Interviewer: The target is a HIT domain-containing protein from Alphaproteobacteria: MAKPLKPKSKAKSKTLAATDPNHPESWLYLLSENTLTFGVLRSTFKDRTNSAVEFGKRKLQPVQPPPTEPDAITAERVDVILPEGAEDQFATPLPFLEGCDEMQVNPAILVYLTIPTPDVDRMHHAWEKGRAFARILADERGLATLLIQHAPGRISSPNQPHLHLLICPRRTAKAGLRYGGLDNELLYNDGARVLVERWAEFTETGS

The starting design is a 67-residue minibinder: SKAVEELKKEAEKKAGDDEFAKNVLKIIMNKYENKLITEEQAELYLRQLLEYIKSGEMPEELIDFIQ

Backbone model:
């Protein structure tokens, strides 16, 4: 199990405001393993309270939405993959993210995985691989995932196409996302190894 | 590239014991070595990492890249 980062200073007061984009150390960006990026968004860090909604909105809106629709999703594709016991209300992005934010008393409010998918000619194949992997996480670990696909080349960005998996770290219980136990294996640096190894196995075997 | 390697070495030195900065460096280098970003992009991100190490403020482009 990975150790936490350096000891934190004593907190004075918590901010309920959005995650500060200019202080990314408030987000536990743990490790790039091979080409995948893994991280854990902690509920609090250095006097700041983080927000799954604010973090998720950045991924849902890779480009500025129209002024008349400031909450419009601008990502290429978006879906929420739910485990068996999850309630339908969590099947769309904002309720999912709000559910994650309601777990602020826990050490982590999101686990995230970014997977490069450089074959732009097969965007829907990359998407379906991402969906299948998120289904594996739901079936095997009981975790809900917000899956987001970015196609930066269609907006003239030099970045490669990629998937974001925003994973609720709490296993589903009958009462929904906020009442199951935490998946402790994924909450620290060793979570990168766990997810990267499972992804590699999936891509090799199809399951 | 000689420019990327020089920037990598400087970032390693300046990051010291800052684990977050070291992890950002790993992300940049892994993507560059796997040809997911160009030499020009790698140079840009390494310079932005160095600015973060100096100032404590990370440019939005680098934040978007590592997430």
């Amino acid at each position: 199990m990975a150790k936490p980062l350096k000891p934190k200073s004593k907190a004075k007061s918590k901010t309920l405001a959005a995650t500060d984009p200019n202080h990314p150390e408030s987000w536990l960006y743990l490790l790039s393993e091979n080409t995948l990026t893994f991280g854990v968004l902690r509920s609090t860090f250095k006097d700041r309270t983080n927000s799954a909604v604010e973090f998720g909105k950045r991924k849902l809106q890779p480009v500025q939405p129209p002024p008349t629709e400031p909450d419009a999703i601008t990502a290429e594709r978006v879906d929420v993959i739910l485990p068996e016991g999850a309630e339908d209300q969590f099947a769309t992005p904002l309720p999912f993210l709000e559910g994650c934010d309601e777990m602020q008393v826990n050490p982590a409010i999101l686990v995230y995985l970014t997977i490069p998918t450089p074959d732009v000619d097969r965007m829907h194949h990359a998407w379906e691989k991402g969906r299948a992997f998120a289904r594996i996480l739901a079936d095997e670990r009981g975790l809900a995932t917000l899956l987001i696909q970015h196609a930066p080349g269609r907006i003239s960005s030099p970045n490669q196409p990629h998937l974001h998996l925003l994973i609720c770290p709490r296993r589903t219980a009958k009462a929904g996302l906020r009442y199951g136990g935490l998946d402790n294996e994924l909450l620290y640096n060793d979570g990168a190894r766990v997810l990267v190894e499972r992804w590699a196995e999936f891509t090799e075997t199809g399951s | 590239s000689k420019a990327v390697e020089e920037l990598k070495k400087e970032a390693e030195k300046k990051a010291g014991d800052d684990e977050f900065a070291k992890n950002v460096l790993k992300i940049i280098m892994n993507k560059y070595e796997n040809k997911l970003i160009t030499e020009e992009q790698a140079e840009l991100y390494l310079r932005q990492l160095l600015e973060y190490i100096k100032s404590g403020e990370m440019p939005e482009e680098l934040i978007d890249f590592i997430q």

Where do they meet?

Designer: Every structure and binding effect here is predicted, and none is measured. The binder's second helix lies along the target's stretch from Pro24 to Thr35, and its third reaches the target loop holding Pro158 and Asn159. Its terminal residue, Gln67, sits among target Trp27, Phe55 and Lys59. I'll label target residues as such, and all others are the binder's.

Interviewer: Might the F20H variant be expected to bind more poorly?

Designer: No, binding should be similar, and the starting design stays as the current lead. Phe20, in the second helix, rests against target Pro24 and Glu25. Histidine keeps a flat ring, but this variant cannot be placed reliably, so its contacts are unknown.

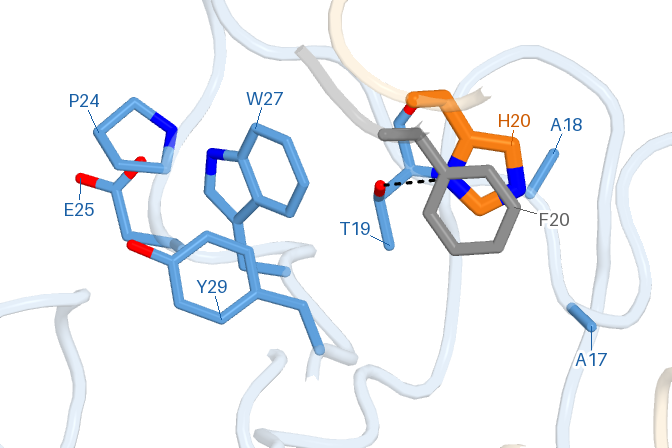
F20H near target Pro24 and Glu25, with the old side chain gray, the new one orange and target residues blue. The close-ups each come from a single predicted structure, whose polar contacts are dashed; the text follows the consensus of the predictions, so the two can differ.

Interviewer: What's the predicted effect of D17N/I27V/M58S on binding?

Designer: Negative. Asp17, in a loop, has no stable contact, while Ile27 touches target Ser32 and Met58 touches target Pro24. Shortening those two may cost packing, but the new binding geometry is uncertain, and no single replacement can be blamed.

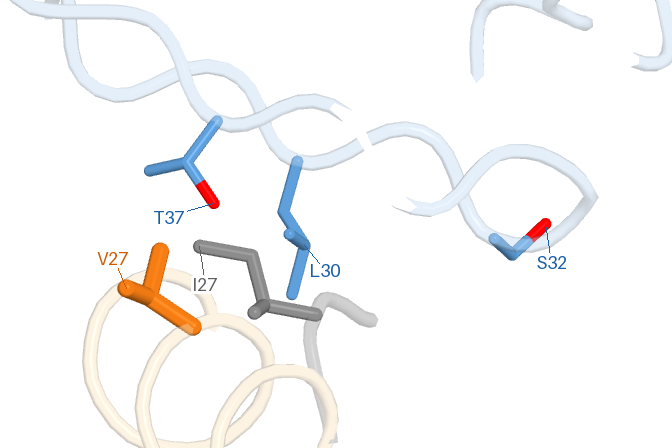
I27V with target Leu30, Ser32 and Thr37.

Interviewer: Is the Q67I variant predicted to bind more tightly than the current lead?

Designer: Yes, more tightly, and it becomes the current lead. Glutamine hydrogen-bonds to target Lys59. Isoleucine instead nestles against target Trp27, Leu30 and Tyr112, while its backbone bonds to target Lys59 and Tyr112. A hydrocarbon side chain probably suits this largely nonpolar pocket better. The binder also shifts, bringing Asn23 and Ile27 against target Leu31 and breaking Tyr45's hydrogen bond to target Asn159.

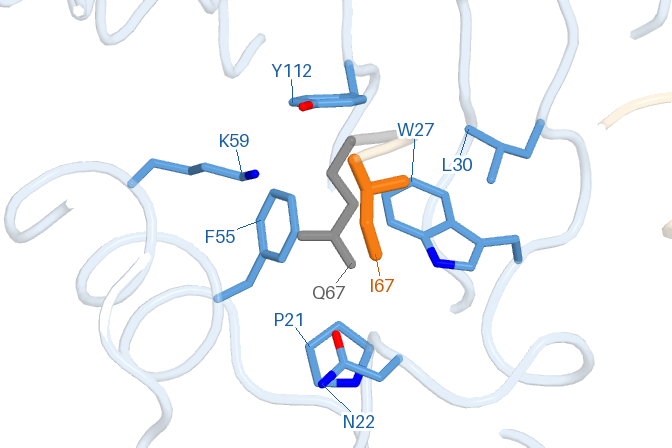
Q67I among target Trp27, Leu30, Phe55, Lys59 and Tyr112.

Interviewer: True or false: K31Q/E39D/E60K would outperform the current lead.

Designer: True, it is predicted to bind better, and all three carry forward. In the second helix, Lys31 only grazes target Thr35 and Thr37, whereas Gln31 hydrogen-bonds to the backbone of target Thr35. Position 39 makes no lasting contact either way, and Lys60 brings a like charge near target Arg58. The new bond is a plausible contributor, but its effect isn't isolated.

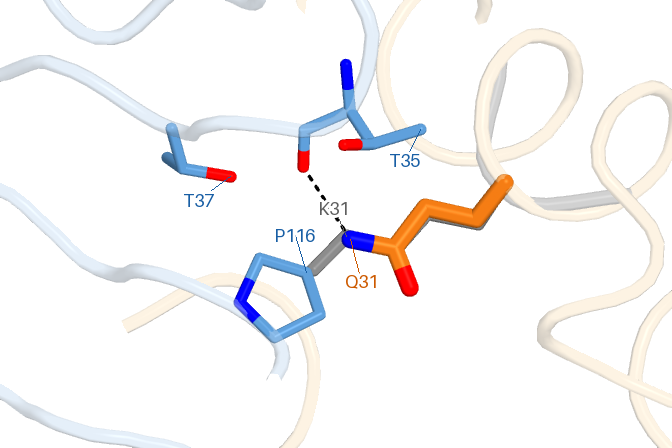
K31Q beside target Thr35, Thr37 and Pro116.

Interviewer: Following I63S, how does the binder compare with the current lead?

Designer: It is predicted to bind worse. Ile63, in the fourth helix, leans on target Asn22, while serine merely brushes target Pro21. The small polar side chain probably leaves that surface uncovered.

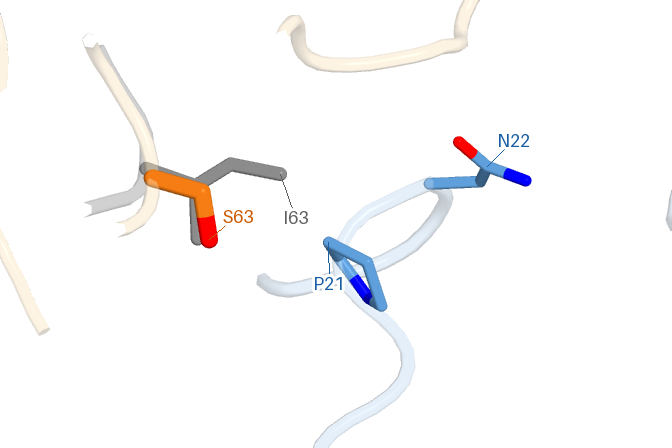
I63S next to target Pro21 and Asn22.

Interviewer: Predict the outcome of F20W on complex formation.

Designer: It is predicted to be strongly disfavoured. Tryptophan keeps phenylalanine's contacts with target Pro24 and Leu30 and adds target Glu25. Elsewhere, Gln31 loses its bond to target Thr35, and Gln41 changes hydrogen-bond partners. The larger ring may fit only by disturbing the rest of the interface.

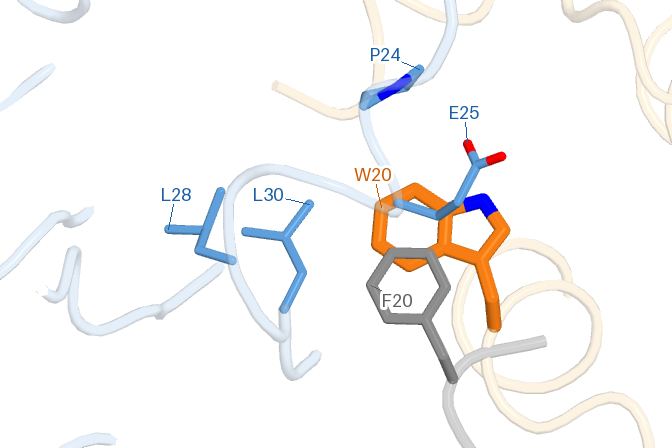
F20W with target Pro24, Glu25, Leu28 and Leu30.

Interviewer: Might I67Y be expected to bind more poorly?

Designer: Yes, poorer binding is expected. Tyrosine hydrogen-bonds to the backbone of target Pro24 and reaches target Leu28, but gives up isoleucine's contacts with target Asn22 and Phe55. The binder moves as well, suggesting that the pocket takes a long aromatic side chain less comfortably than a compact one.

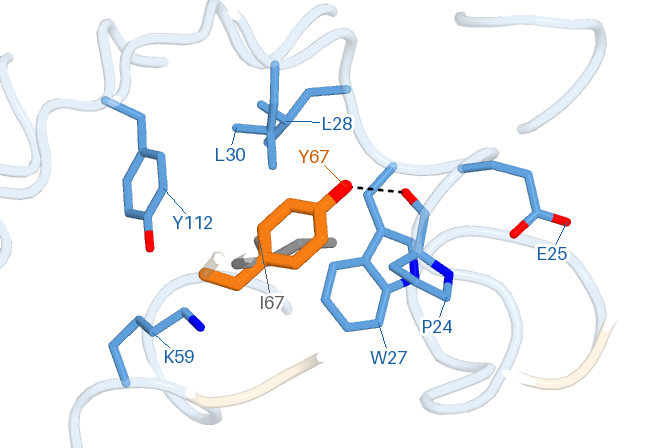
I67Y among target Pro24, Trp27, Leu28 and Leu30.

Interviewer: What's the expected effect of N23I on binding?

Designer: Strongly negative. Asn23, in the second helix, lies against target Leu31. Isoleucine meets target Leu30 instead, the binder repositions, and Ile66 loses its own contact with that leucine. A branched nonpolar side chain may fit badly so close to the target's backbone.

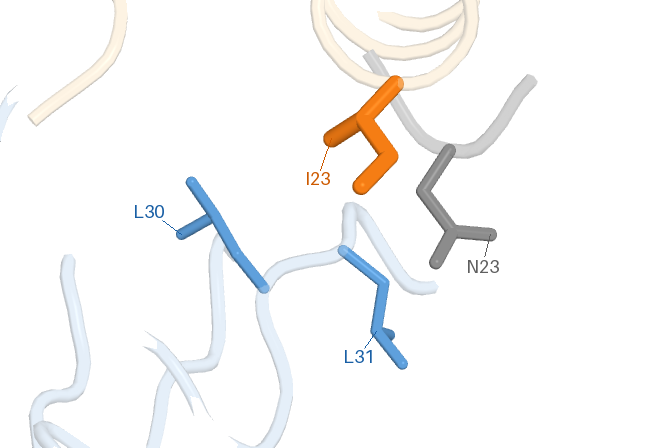
N23I beside target Leu30 and Leu31.

Interviewer: Does N23S/Q41H/E57Y bind more tightly than the current lead in the predictions?

Designer: No, it should bind less tightly. Ser23 trades contact with target Leu31 for a hydrogen bond to the backbone of target Leu30. In the third helix, His41 stays against target Pro158 but lacks glutamine's bond to target Asn159. Loop position 57 has no consistent partner before or after. The lost bond may matter, though the replacements can't be separated.

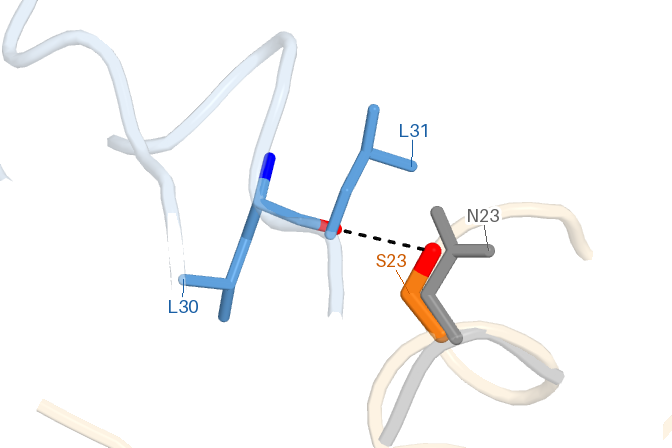
N23S with target Leu30 and Leu31.

Interviewer: True or false: N23Q would outperform the current lead.

Designer: False, it is predicted to underperform. Glutamine keeps the contact with target Leu31 and adds a hydrogen bond to the backbone of target Ser32. Nearby residues gain contacts too, although Ile66 leaves target Leu30. These changes don't clearly explain the result.

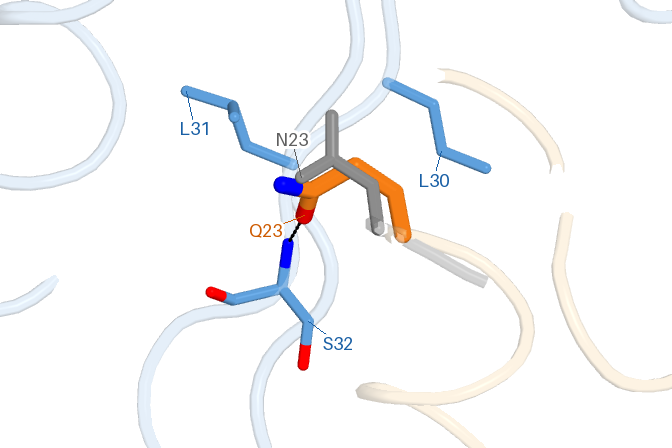
N23Q near target Leu30, Leu31 and Ser32.

Interviewer: After F20Q, how does binding compare with the current lead?

Designer: It is predicted to be worse. Phenylalanine spans target Pro24 and Leu30, while glutamine reaches only the proline. A flexible amide is probably a poor substitute for a ring between two nonpolar side chains.

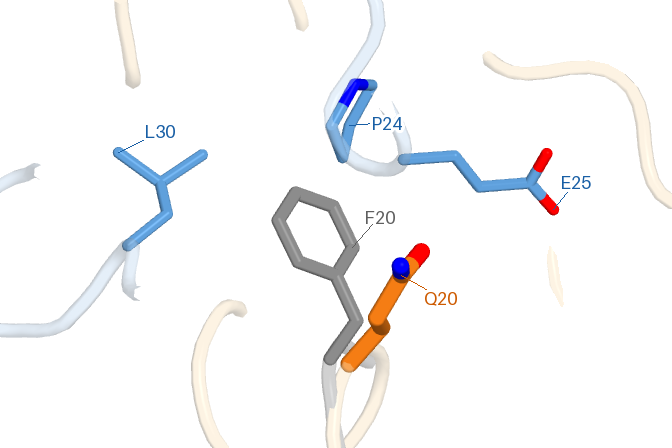
F20Q with target Pro24, Glu25 and Leu30.

Interviewer: What does E61V do to complex formation?

Designer: Complex formation is predicted to be favoured, making this the current lead. Glu61, in the fourth helix, has no settled contact. Valine sits against target Pro158, and its backbone hydrogen-bonds to target Asn159. A small nonpolar group plausibly suits the proline ring better than a charge does. Meanwhile, Gln41 switches its bond from target Asn159 to the backbone of target Pro158, Gln31 meets target Pro116, and Met58 eases off target Pro24.

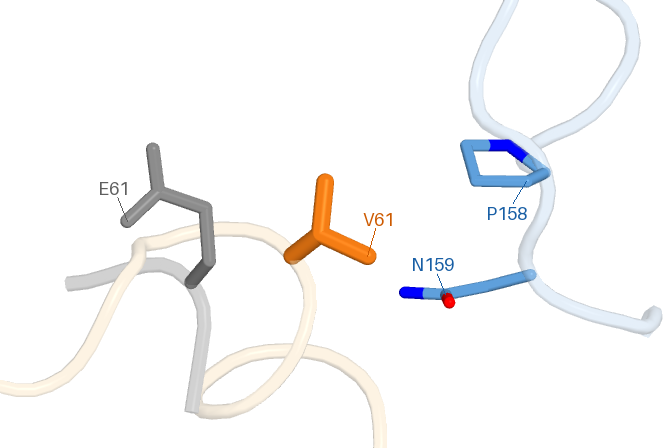
E61V beside target Pro158 and Asn159.

Interviewer: Might I67Q, restoring the original residue, bind more poorly?

Designer: Yes, much poorer binding is expected. Ile67 now touches target Trp27, Leu28, Leu30, Phe55 and Tyr112. Of that packing, glutamine retains only the tryptophan, and its hydrogen bond to target Lys59 apparently can't compensate. This supports the idea that the pocket rewards nonpolar filling.

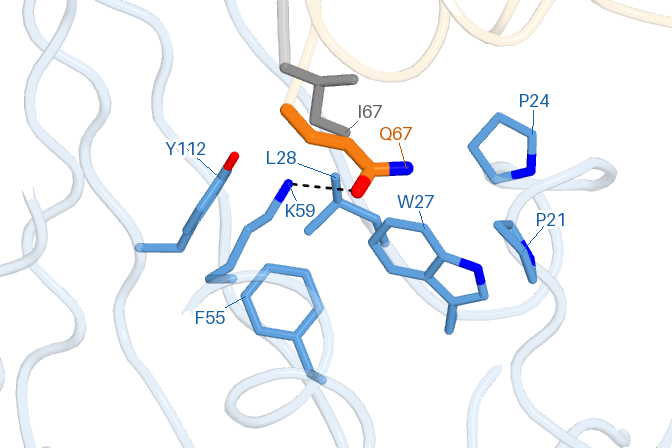
I67Q among target Trp27, Leu28, Phe55, Lys59 and Tyr112.

Interviewer: Briefly, what's the predicted effect of I27E?

Designer: Very negative. Ile27 rests on Ser32 in a target strand, and the variant has no dependable placement. Burying a charge there could be costly, but I have no new contacts to confirm that.

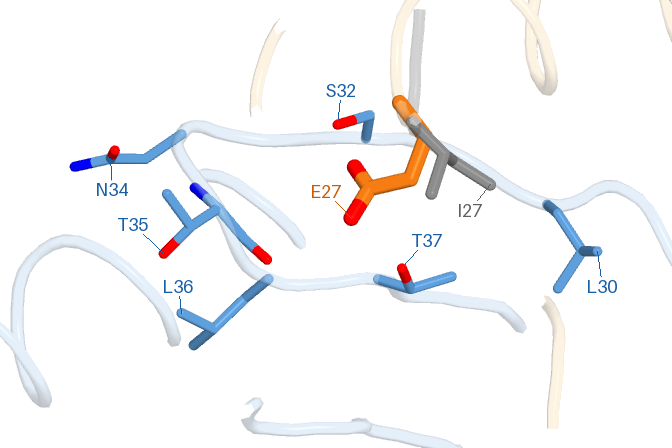
I27E, with the variant laid onto the earlier design's pose, near target Leu30, Ser32 and Thr37.

Interviewer: Should M58L bind more tightly than the current lead?

Designer: No, it is predicted to bind far less tightly. Met58, in a loop, only skims target Pro24. Leucine presses against it, but Ile63 loses contact with that proline and Tyr52 with target Glu25. The branched side chain may gain its contact at its neighbours' expense.

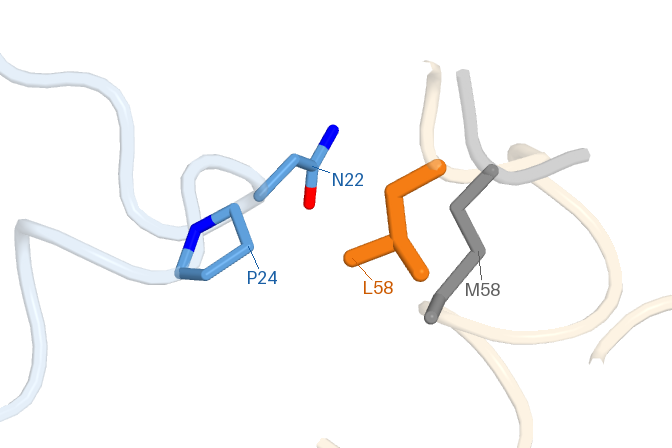
M58L, with the old binder laid onto the new pose, near target Asn22 and Pro24.

Interviewer: True or false: N30L/Q31I/V61Q would outperform the current lead.

Designer: False, it is predicted to fall far behind. Asn30 hydrogen-bonds to target Ser32 and the backbone of target Asn34, Gln31 touches target Pro116, and Val61 covers target Pro158. All three sites change together, and the resulting arrangement is too uncertain to interpret.

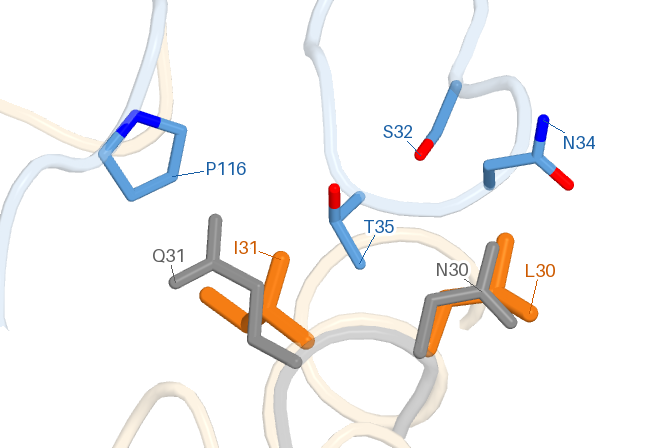
N30L and Q31I with target Ser32, Asn34, Thr35 and Pro116.

Interviewer: With N30L alone, how does the binder compare with the current lead?

Designer: Its predicted binding is far worse. Leucine is close to asparagine in size, but its side chain can't make those hydrogen bonds, and it scarcely reaches target Ser32 and Thr35. This spot on the second helix seems to need polar groups. N30L is enough for a large loss, though that doesn't show Q31I or V61Q to be harmless.

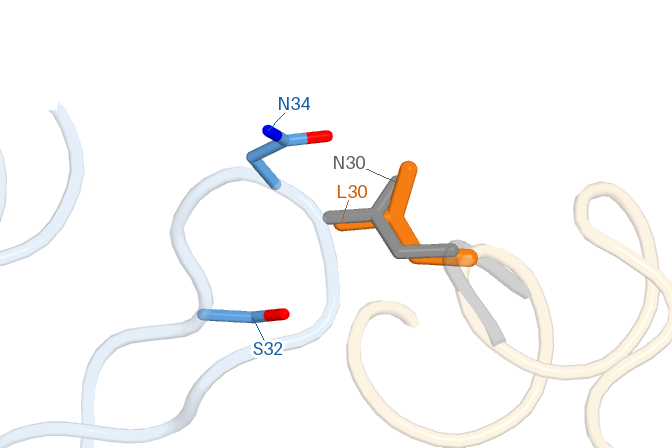
N30L beside target Ser32 and Asn34.

Interviewer: Predict how F20V affects complex formation.

Designer: It should be strongly disfavoured. Valine keeps the contact with target Glu25 but loses target Pro24 and Leu30. Further along the helix, Ile27, Asn30 and Gln31 also lose packing. Valine is probably too short to seat this end of the helix as the ring does.

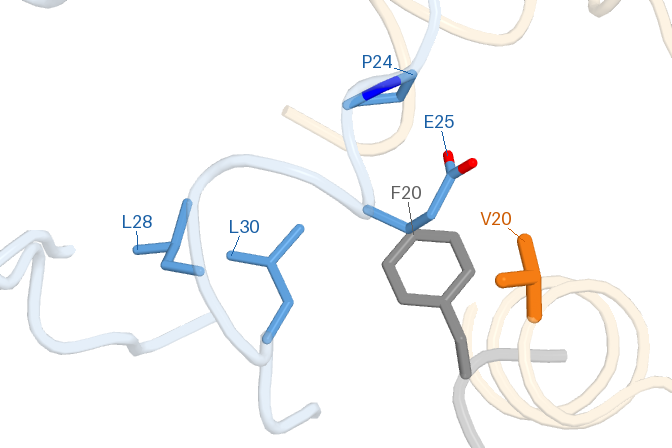
F20V near target Pro24, Glu25, Leu28 and Leu30.

Interviewer: Which design comes out best overall?

Designer: The one carrying K31Q/E39D/E60K/E61V/Q67I. It has a confidently modelled interface and is predicted to bind far better than the starting design: SKAVEELKKEAEKKAGDDEFAKNVLKIIMNQYENKLITDEQAELYLRQLLEYIKSGEMPKVLIDFII

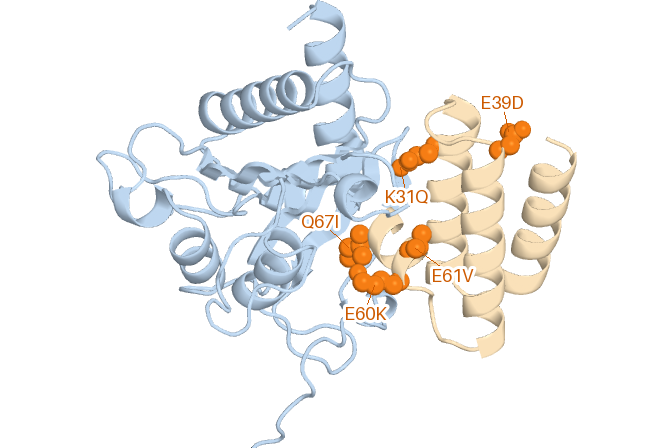
The final complex, with the target pale blue, the binder pale orange and side chains that differ from the start as orange spheres.

Interviewer: So what does this target want from a binder?

Designer: The predictions favour compact nonpolar side chains at two sites: Ile67 in the pocket around target Trp27, Leu30 and Tyr112, and Val61 on target Pro158. Nearby, they prefer isoleucine to serine at 63 and methionine to leucine at 58.

Along the second helix, they favour a medium-sized flat ring at 20, where phenylalanine covers target Pro24 and Leu30 and histidine ties, though with uncertain geometry. They also favour asparagine at 23, isoleucine at 27, and Asn30 bonding to target Ser32 and Asn34. Gln31 and Gln41 make plausible contacts, but neither position is changed alone.

They argue against a negative charge at 27, nonpolar replacements at 23 or 30, and oversized rings at 20 or 67. An added contact isn't enough, since several variants gain one, lose others and are predicted to bind worse.